Client: A tyrosine on a strand, beside a helix bearing valine and leucine, marks this site on ribonuclease T1 from Pleosporales.

The target sequence is: MRFFAMTALLGLSVSALPTVENSVVARSASPEAIAEAVAESARLYARGKDIKYASMPSSNAACPATARYGAHTYTDNQIKVAFLGGAGLTAEGKQLGTNAYPHKYNSNQVLPNGCGSETQEFPILFDNDLYTGGSVQEVPDRVLYEAKDKGKNLLIKYCGVIRHGDGRDFVNCP

The starting nanobody is: QVQLVESGGGLVQAGGSLRLSCAASGSTFSTRTMGWYRQAPGKQRELVAAITNDGFTIYADSVKGRFTLSRDNAKNTVYLQMNSLKPEDTAVYYCNVLGPSDYWGQGTQVTVSS

Modelled complex:
Amino acid sequence: MRFFAMTALLGLSVSALPTVENSVVARSASPEAIAEAVAESARLYARGKDIKYASMPSSNAACPATARYGAHTYTDNQIKVAFLGGAGLTAEGKQLGTNAYPHKYNSNQVLPNGCGSETQEFPILFDNDLYTGGSVQEVPDRVLYEAKDKGKNLLIKYCGVIRHGDGRDFVNCP
Amino acid sequence: QVQLVESGGGLVQAGGSLRLSCAASGSTFSTRTMGWYRQAPGKQRELVAAITNDGFTIYADSVKGRFTLSRDNAKNTVYLQMNSLKPEDTAVYYCNVLGPSDYWGQGTQVTVSS
Repeated sequence: MRFFAMTALLGLSVSALPTVENSVVARSASPEAIAEAVAESARLYARGKDIKYASMPSSNAACPATARYGAHTYTDNQIKVAFLGGAGLTAEGKQLGTNAYPHKYNSNQVLPNGCGSETQEFPILFDNDLYTGGSVQEVPDRVLYEAKDKGKNLLIKYCGVIRHGDGRDFVNCP
Repeated sequence: QVQLVESGGGLVQAGGSLRLSCAASGSTFSTRTMGWYRQAPGKQRELVAAITNDGFTIYADSVKGRFTLSRDNAKNTVYLQMNSLKPEDTAVYYCNVLGPSDYWGQGTQVTVSS
């Protein structure tokens, strides 16, 4: 009798998904905080609102080198594409990947351009491709935008680009 | 669900012009950023231009100054005016929302001869 050990390879089990460890927002970001941010985004979308852009990316963003990643400058077009791609998903209540992007940025760090608690984050890729829901383990950078419900409209404000630093902190990409 | 129909492609000599149209149907056209993409044989699809719901435009460097993107929200239509065409602009052109999409139309062929 031959025994096939189905190593469930892995299905690496769903339950082993380390969304918890991939809580890459600041030290206060826990799985519960990420789950709450996702639920908040979903409630925002349920109303089907028109987008108004209070600000747009207008310059390059230079992310500093870290131990894992060399310095990288995103062009304003790359930033606009990531920003607009994320904003469209925010407006539709859609999220991508196991980390559910875009989602609320939960960090105690000072945000660029005075953005506050309604700030969303969406991955920005080194190449010209738009993030489509894959792993972010090798994606250190995020575009940030604030999304405020203004009755008829969803008001979207560009906040900047940030990079995961060497610890648990983000650094700004001026 | 959005349906997208591209038209206006054809054969044109280098230096010529074409105007592409994208007719869209669906409940979210007027709120979405729309893009034109192109794909040459054996190459990946690339973004050429994008236009926000309120008319702000983005262009790939390779087409900046030659292509002009516009939209008519009353007609749910996006237009790509292509001037000063080059053989390297030869591709199938597609329109879609900016962002991940499982739906693509058949596209419209643009062929630029020297």

Consultant: That tyrosine is the target's Tyr53. Numbering runs sequentially along each chain, without an antibody scheme. Every structure and outcome here is computed, with nothing measured in a lab. Each trial edits the template, meaning the best nanobody so far, and is compared with it. The template stays unchanged unless I say otherwise.

Client: The first trial combines Thr52Asp, Asp54Asn and Phe56Leu in CDR2. Thr52 rests against target Tyr53 and Leu84, Asp54 grazes Tyr53, and Phe56 meets target Met56 and Lys80.

Consultant: Predicted binding is far weaker, with no reliable placement of the nanobody. A charge beside greasy Leu84 may be costly, as may losing the aromatic ring.

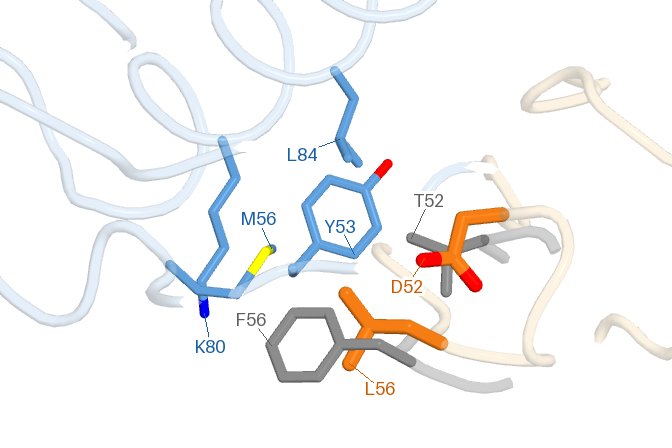
Thr52Asp and Phe56Leu, with old side chains gray, new ones orange, and target Tyr53, Met56, Lys80 and Leu84 blue. Only one of the repeated predictions is pictured each time, with dashes for its possible hydrogen bonds; the discussion ignores those that don't recur across predictions.

Client: What about Asn53Ser, Tyr59Arg and Leu98Ala? Asn53 hydrogen-bonds to target Ile51's backbone, Tyr59's backbone bonds to target Asn77, and Leu98 in CDR3 touches target Val81 and Leu84.

Consultant: They are predicted to impair binding greatly, leaving the pose uncertain. Alanine probably covers the helix poorly, though the other edits could contribute.

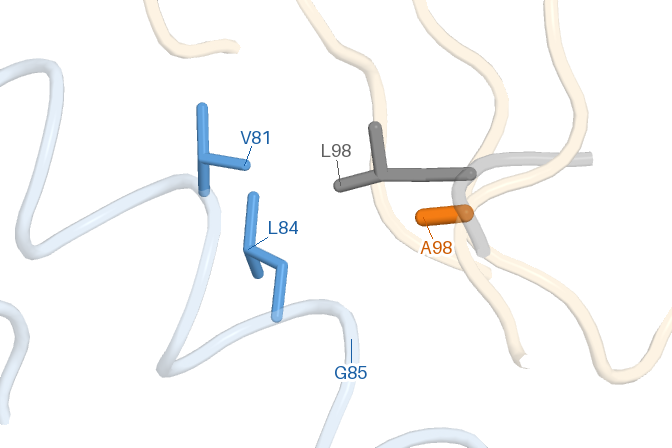
Leu98Ala beside target Val81, Leu84 and Gly85.

Client: And Thr31Phe in CDR1? The threonine only brushes target Lys49, Asp50 and Ile51.

Consultant: The modelled interaction gets stronger. The nanobody shifts, and the ring lies against target Gly48, Lys49, Asp50, Ala91 and Glu92, apparently spanning a gap too wide for threonine. Phe31 enters the template.

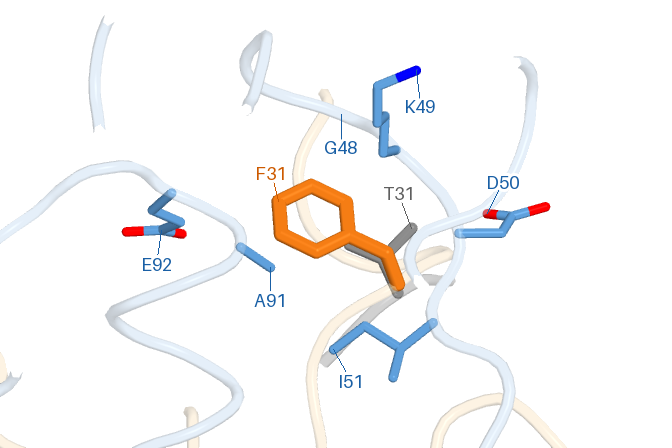
Thr31Phe among target Gly48, Lys49, Asp50, Ile51, Ala91 and Glu92.

Client: Next come Phe31Thr, Met34Ile and Pro100Leu. Phe31 holds those contacts, Met34 has no lasting partner, and Pro100 in CDR3 touches target Thr132.

Consultant: This variant is less likely to bind, by the model. In a shifted pose, Thr31 meets target Asp50 and Leu100 meets target Glu92. Binder Arg32 gains a bond to target Lys49's backbone, but Tyr59 loses its bond to target Asn77. Removing the ring plausibly contributes.

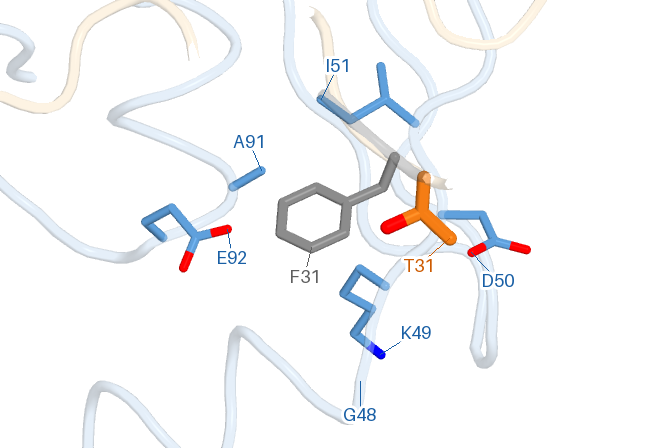
Phe31Thr near target Lys49, Asp50 and Glu92.

Client: How do Phe31Ile and Phe56Ser fare? The first ring reaches from target Lys49 to Glu92, and the second lies on target Met56 and Lys80.

Consultant: They are predicted to weaken binding. The pose moves, Ile31 merely skims target Lys49 and Ile51, and Ser56 finds no steady partner. Lost nonpolar surface at either position could explain it.

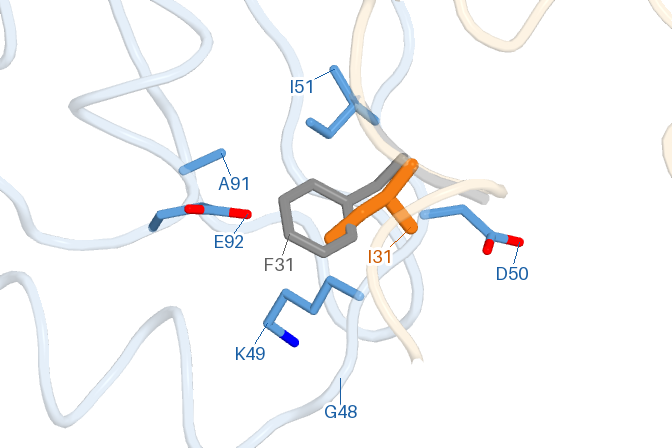
Phe31Ile near target Lys49, Ile51 and Glu92.

Client: What of Ile58Ala alone, where CDR2 leans on target Lys80?

Consultant: The modelled interaction gets much weaker, and no dependable pose emerges. Isoleucine's bulk probably braces CDR2 against the helix in a way a methyl group cannot.

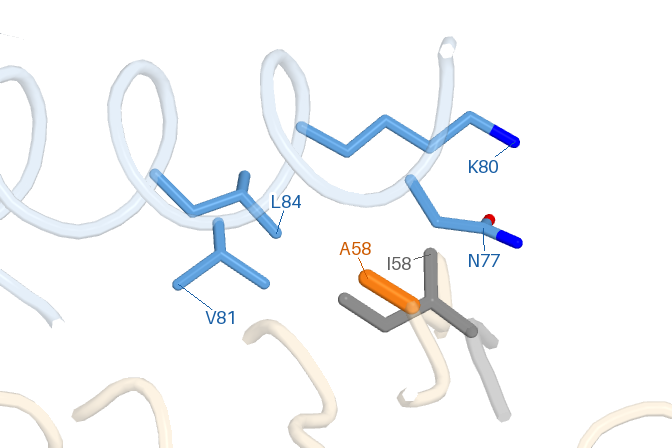
Ile58Ala facing target Asn77, Lys80, Val81 and Leu84.

Client: Then Ser27Gly, Asp54Ser and Phe56Leu? Ser27 in CDR1 has no steady contact, Asp54 grazes target Tyr53, and Phe56 covers target Met56 and Lys80.

Consultant: By the model, binding is far less likely, and the complex is unresolved. Both trials containing Leu56 fare badly, suggesting a preference for a ring, although neither isolates it.

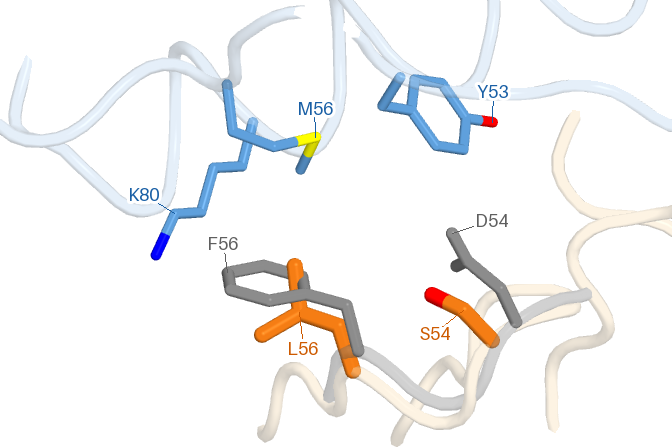
Phe56Leu and Asp54Ser beside target Tyr53, Met56 and Lys80.

Client: And Phe56Trp, Tyr59Val and Tyr103Lys? Phe56 has those same partners, Tyr59's backbone bonds to target Asn77, and Tyr103 in CDR3 makes no lasting contact.

Consultant: Together they are predicted to improve binding, and all join the template. The pose adjusts: Trp56 lies on target Tyr53 and Met56, binder Asp54 bonds to Tyr53's backbone, and binder Ile58 adds target Asn77 and Leu84. Val59 keeps the backbone bond, while Lys103 has no steady partner. The larger ring is a plausible but unisolated cause.

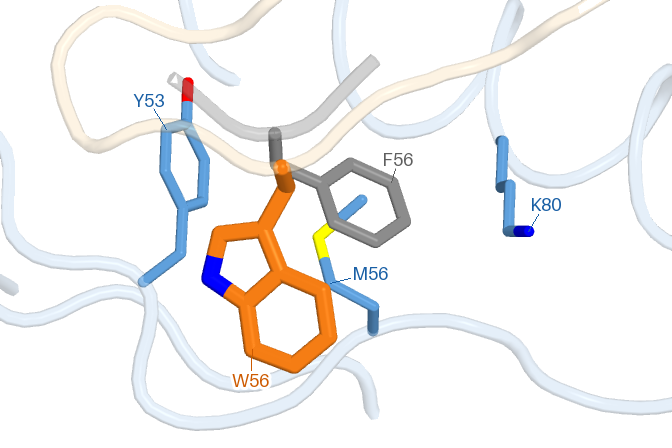
Phe56Trp beside target Tyr53, Met56 and Lys80.

Client: What does Pro100Val do? The proline now nestles among target Leu89, Leu96, Leu130 and Thr132.

Consultant: Predicted binding is weaker. Valine keeps none of those contacts despite being nonpolar, so proline's shape or backbone constraint probably holds the loop against this patch.

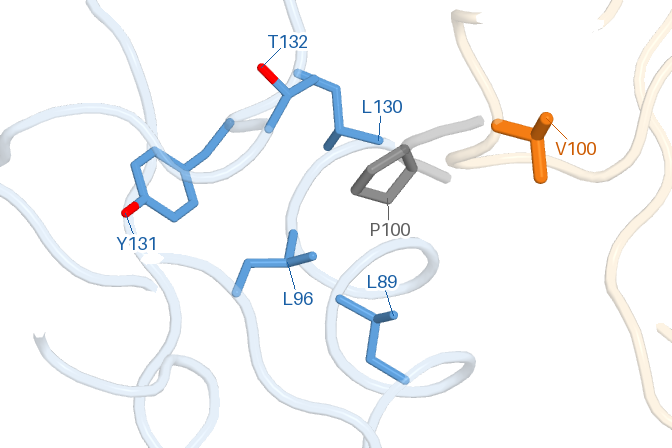
Pro100Val near target Leu89, Leu96, Leu130 and Thr132.

Client: How about Ser30Arg in CDR1 with Thr57Asn in CDR2? Ser30 lightly touches target Asp50, as Thr57 does target Lys80.

Consultant: The pair is predicted to impair binding. Arg30 forms a salt bridge with Asp50, but Asn57 has no stable contact and binder Ile58 loses target Asn77. The new charge pair may not repay the disturbance in CDR2.

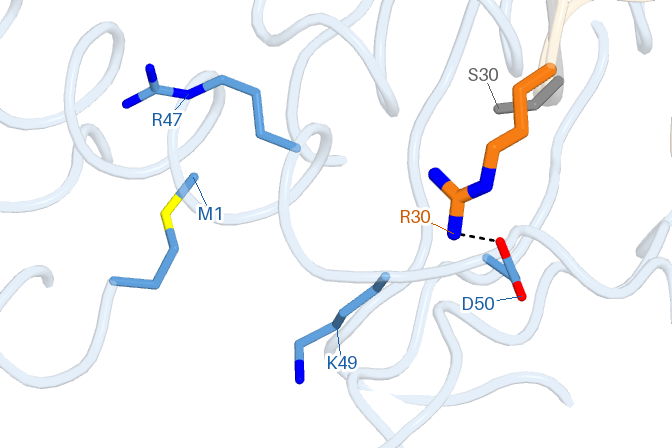
Ser30Arg near target Arg47, Lys49 and Asp50.

Client: Suppose Ser30Arg comes with Asn53Asp and Ile58Leu. Ser30 skims target Asp50, Asn53 bonds to target Ile51's backbone, and Ile58 contacts target Asn77, Lys80 and Leu84.

Consultant: Predicted binding is much weaker, without a trustworthy pose. Aspartate lacks asparagine's hydrogen-bond donor and leucine branches differently from isoleucine, so either could spoil the fit.

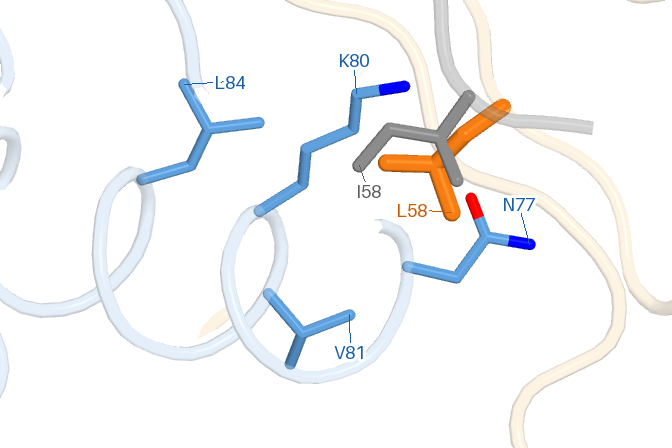
Ile58Leu facing target Asn77, Lys80, Val81 and Leu84.

Client: What about Ser30Asp, Phe31Trp and Asp54Trp? Ser30 borders target Asp50, Phe31 now touches target Ile51, Ala91 and Glu92, and Asp54 bonds to target Tyr53's backbone.

Consultant: They are predicted to weaken binding sharply, and the placement is uncertain. The tryptophans may crowd the interface, while Asp30 may repel Asp50.

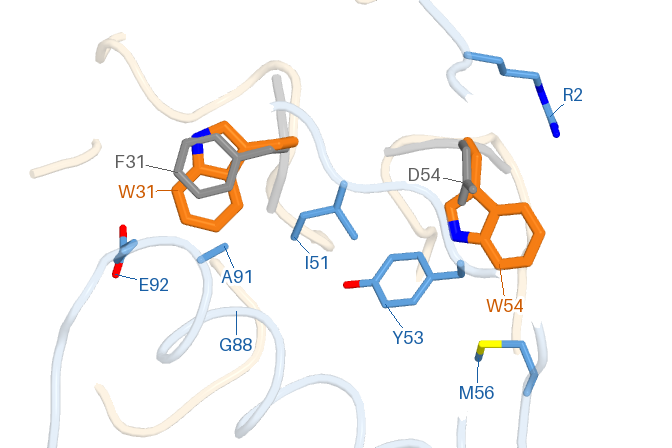
Phe31Trp and Asp54Trp overlaid on the earlier pose, with target Ile51, Tyr53, Ala91 and Glu92.

Client: And Phe31Thr, Asp54Asn and Trp56Phe? Phe31 and Asp54 have those same partners, and Trp56 covers target Tyr53 and Met56.

Consultant: The modelled interaction gets far weaker. Thr31 meets target Asp50, Asn54 only brushes Tyr53, and Phe56 returns to target Met56 and Lys80. CDR3 also loses contacts with target Val81, Leu89 and Leu130. Smaller side chains and the missing bond seem to loosen the wider interface.

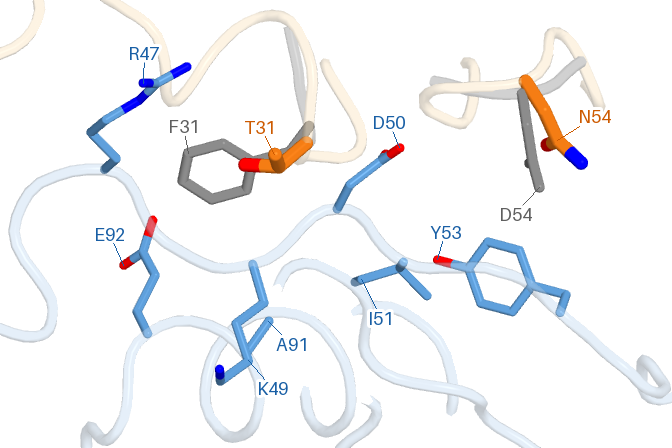
Phe31Thr and Asp54Asn near target Asp50, Ile51, Tyr53 and Glu92.

Client: Next are Arg32Tyr, Asp54Ile and Val59Ser. Arg32 in CDR1 touches target Gly88 and forms a salt bridge with target Glu92, while Asp54 and Val59 bond to target Tyr53 and Asn77 respectively.

Consultant: This design is much less likely to bind, by the model, which settles on no clear pose. Tyrosine cannot supply the charge, nor isoleucine a side-chain hydrogen bond, and both losses may matter.

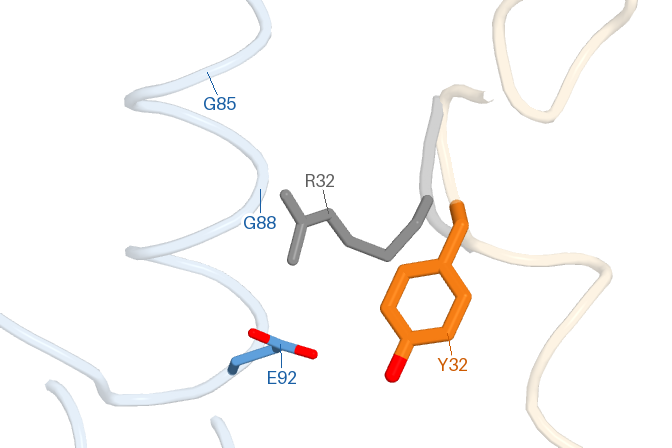
Arg32Tyr overlaid on the earlier pose, with target Gly85, Gly88 and Glu92.

Client: What of Arg32Val with Leu98Gly? Arg32 pairs with target Glu92, and Leu98 sits on target Val81 and Leu84.

Consultant: They are predicted to impair binding severely. No reliable contacts can be read, but removing both a charge pair and nonpolar packing probably undermines the hold on the helix.

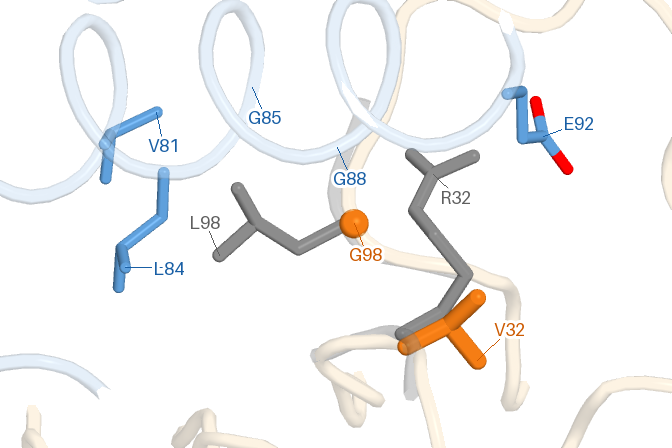
Arg32Val and Leu98Gly overlaid on the earlier pose, with target Val81, Leu84 and Glu92.

Client: And Ser30Gly, Ile58Met and Leu98Pro? Ser30 grazes target Asp50, while Ile58 and Leu98 together cover target Asn77, Lys80, Val81 and Leu84.

Consultant: Predicted binding is far weaker, with no convincing arrangement. Flexible methionine may fit the helix poorly, and proline here may distort CDR3.

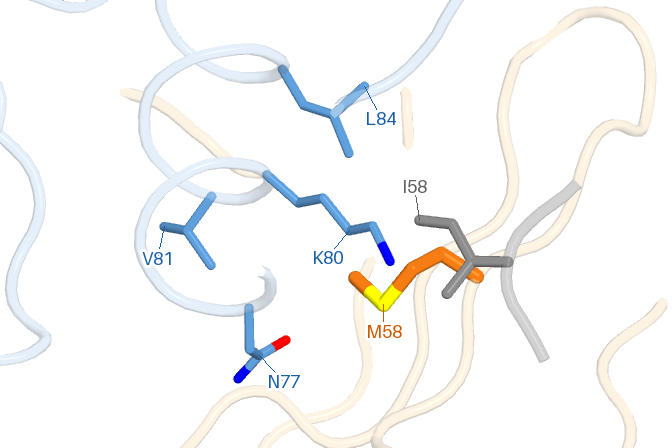
Ile58Met facing target Asn77, Lys80, Val81 and Leu84.

Client: How about Phe31Ile with Arg32Lys? Phe31 touches target Ile51, Ala91 and Glu92, and Arg32 meets target Gly88 and pairs with Glu92.

Consultant: The pair is predicted to strengthen binding and enters the template. In a shifted pose, Ile31 rests on Ile51, Lys32 keeps the salt bridge, and binder Asp54 settles against target Tyr53, although binder Leu98 leaves target Val81. Ile31 also appears in the weaker Ser56 variant, so its value may depend on its companions. The contacts alone don't clearly explain the gain.

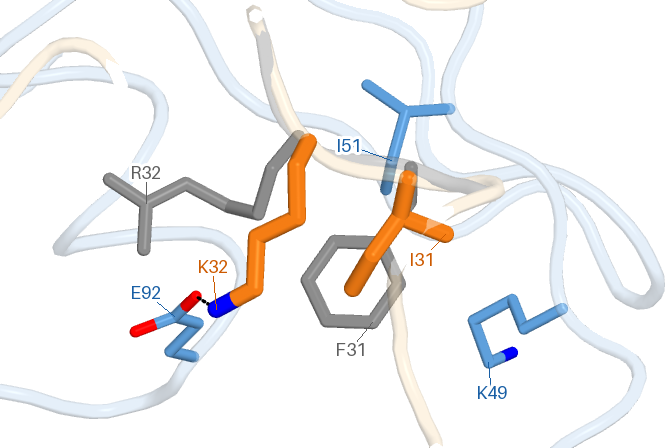
Phe31Ile and Arg32Lys, with the old binder overlaid on the new pose, near target Lys49, Ile51 and Glu92.

Client: Which design comes out best overall?

Consultant: That one, carrying Thr31Ile, Arg32Lys, Phe56Trp, Tyr59Val and Tyr103Lys. Its predicted binding is far stronger than the starting nanobody's, and its interface is confidently modelled.

Its sequence is: QVQLVESGGGLVQAGGSLRLSCAASGSTFSIKTMGWYRQAPGKQRELVAAITNDGWTIVADSVKGRFTLSRDNAKNTVYLQMNSLKPEDTAVYYCNVLGPSDKWGQGTQVTVSS

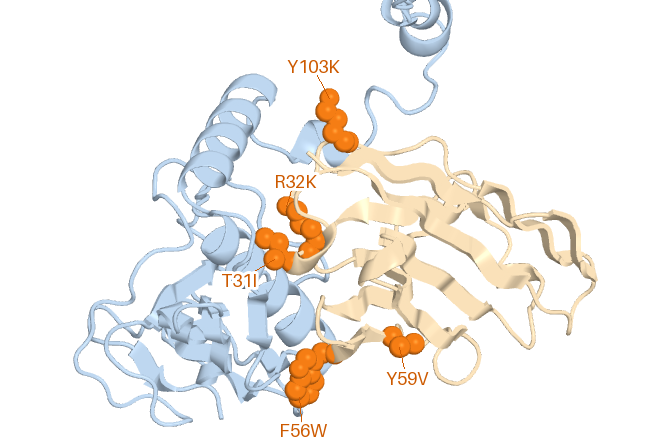
The final complex, with the target pale blue, the binder pale orange, and side chains that differ from the start as orange spheres.

Client: So what does this target want from a binder?

Consultant: The predictions favor nonpolar coverage of the helix, with binder Ile58 and Leu98 around target Leu84, and binder Pro100 against target Leu89, Leu96 and Thr132. Along the strand, they favor binder Asn53 bonding to target Ile51's backbone, and binder Thr52, Asp54 and Trp56 surrounding target Tyr53. The latter two bond to its backbone, and the tryptophan also covers target Met56.

Binder position 31 suits phenylalanine or, alongside Lys32, isoleucine. Position 32 suits a positive charge facing target Glu92, while position 59 reaches target Asn77 through its backbone with either tyrosine or valine.

The clearest things to avoid are alanine at 58 and valine at 100. Combined edits also argue, less directly, against shrinking 56 or 98, removing the charge at 32, or replacing Asp54.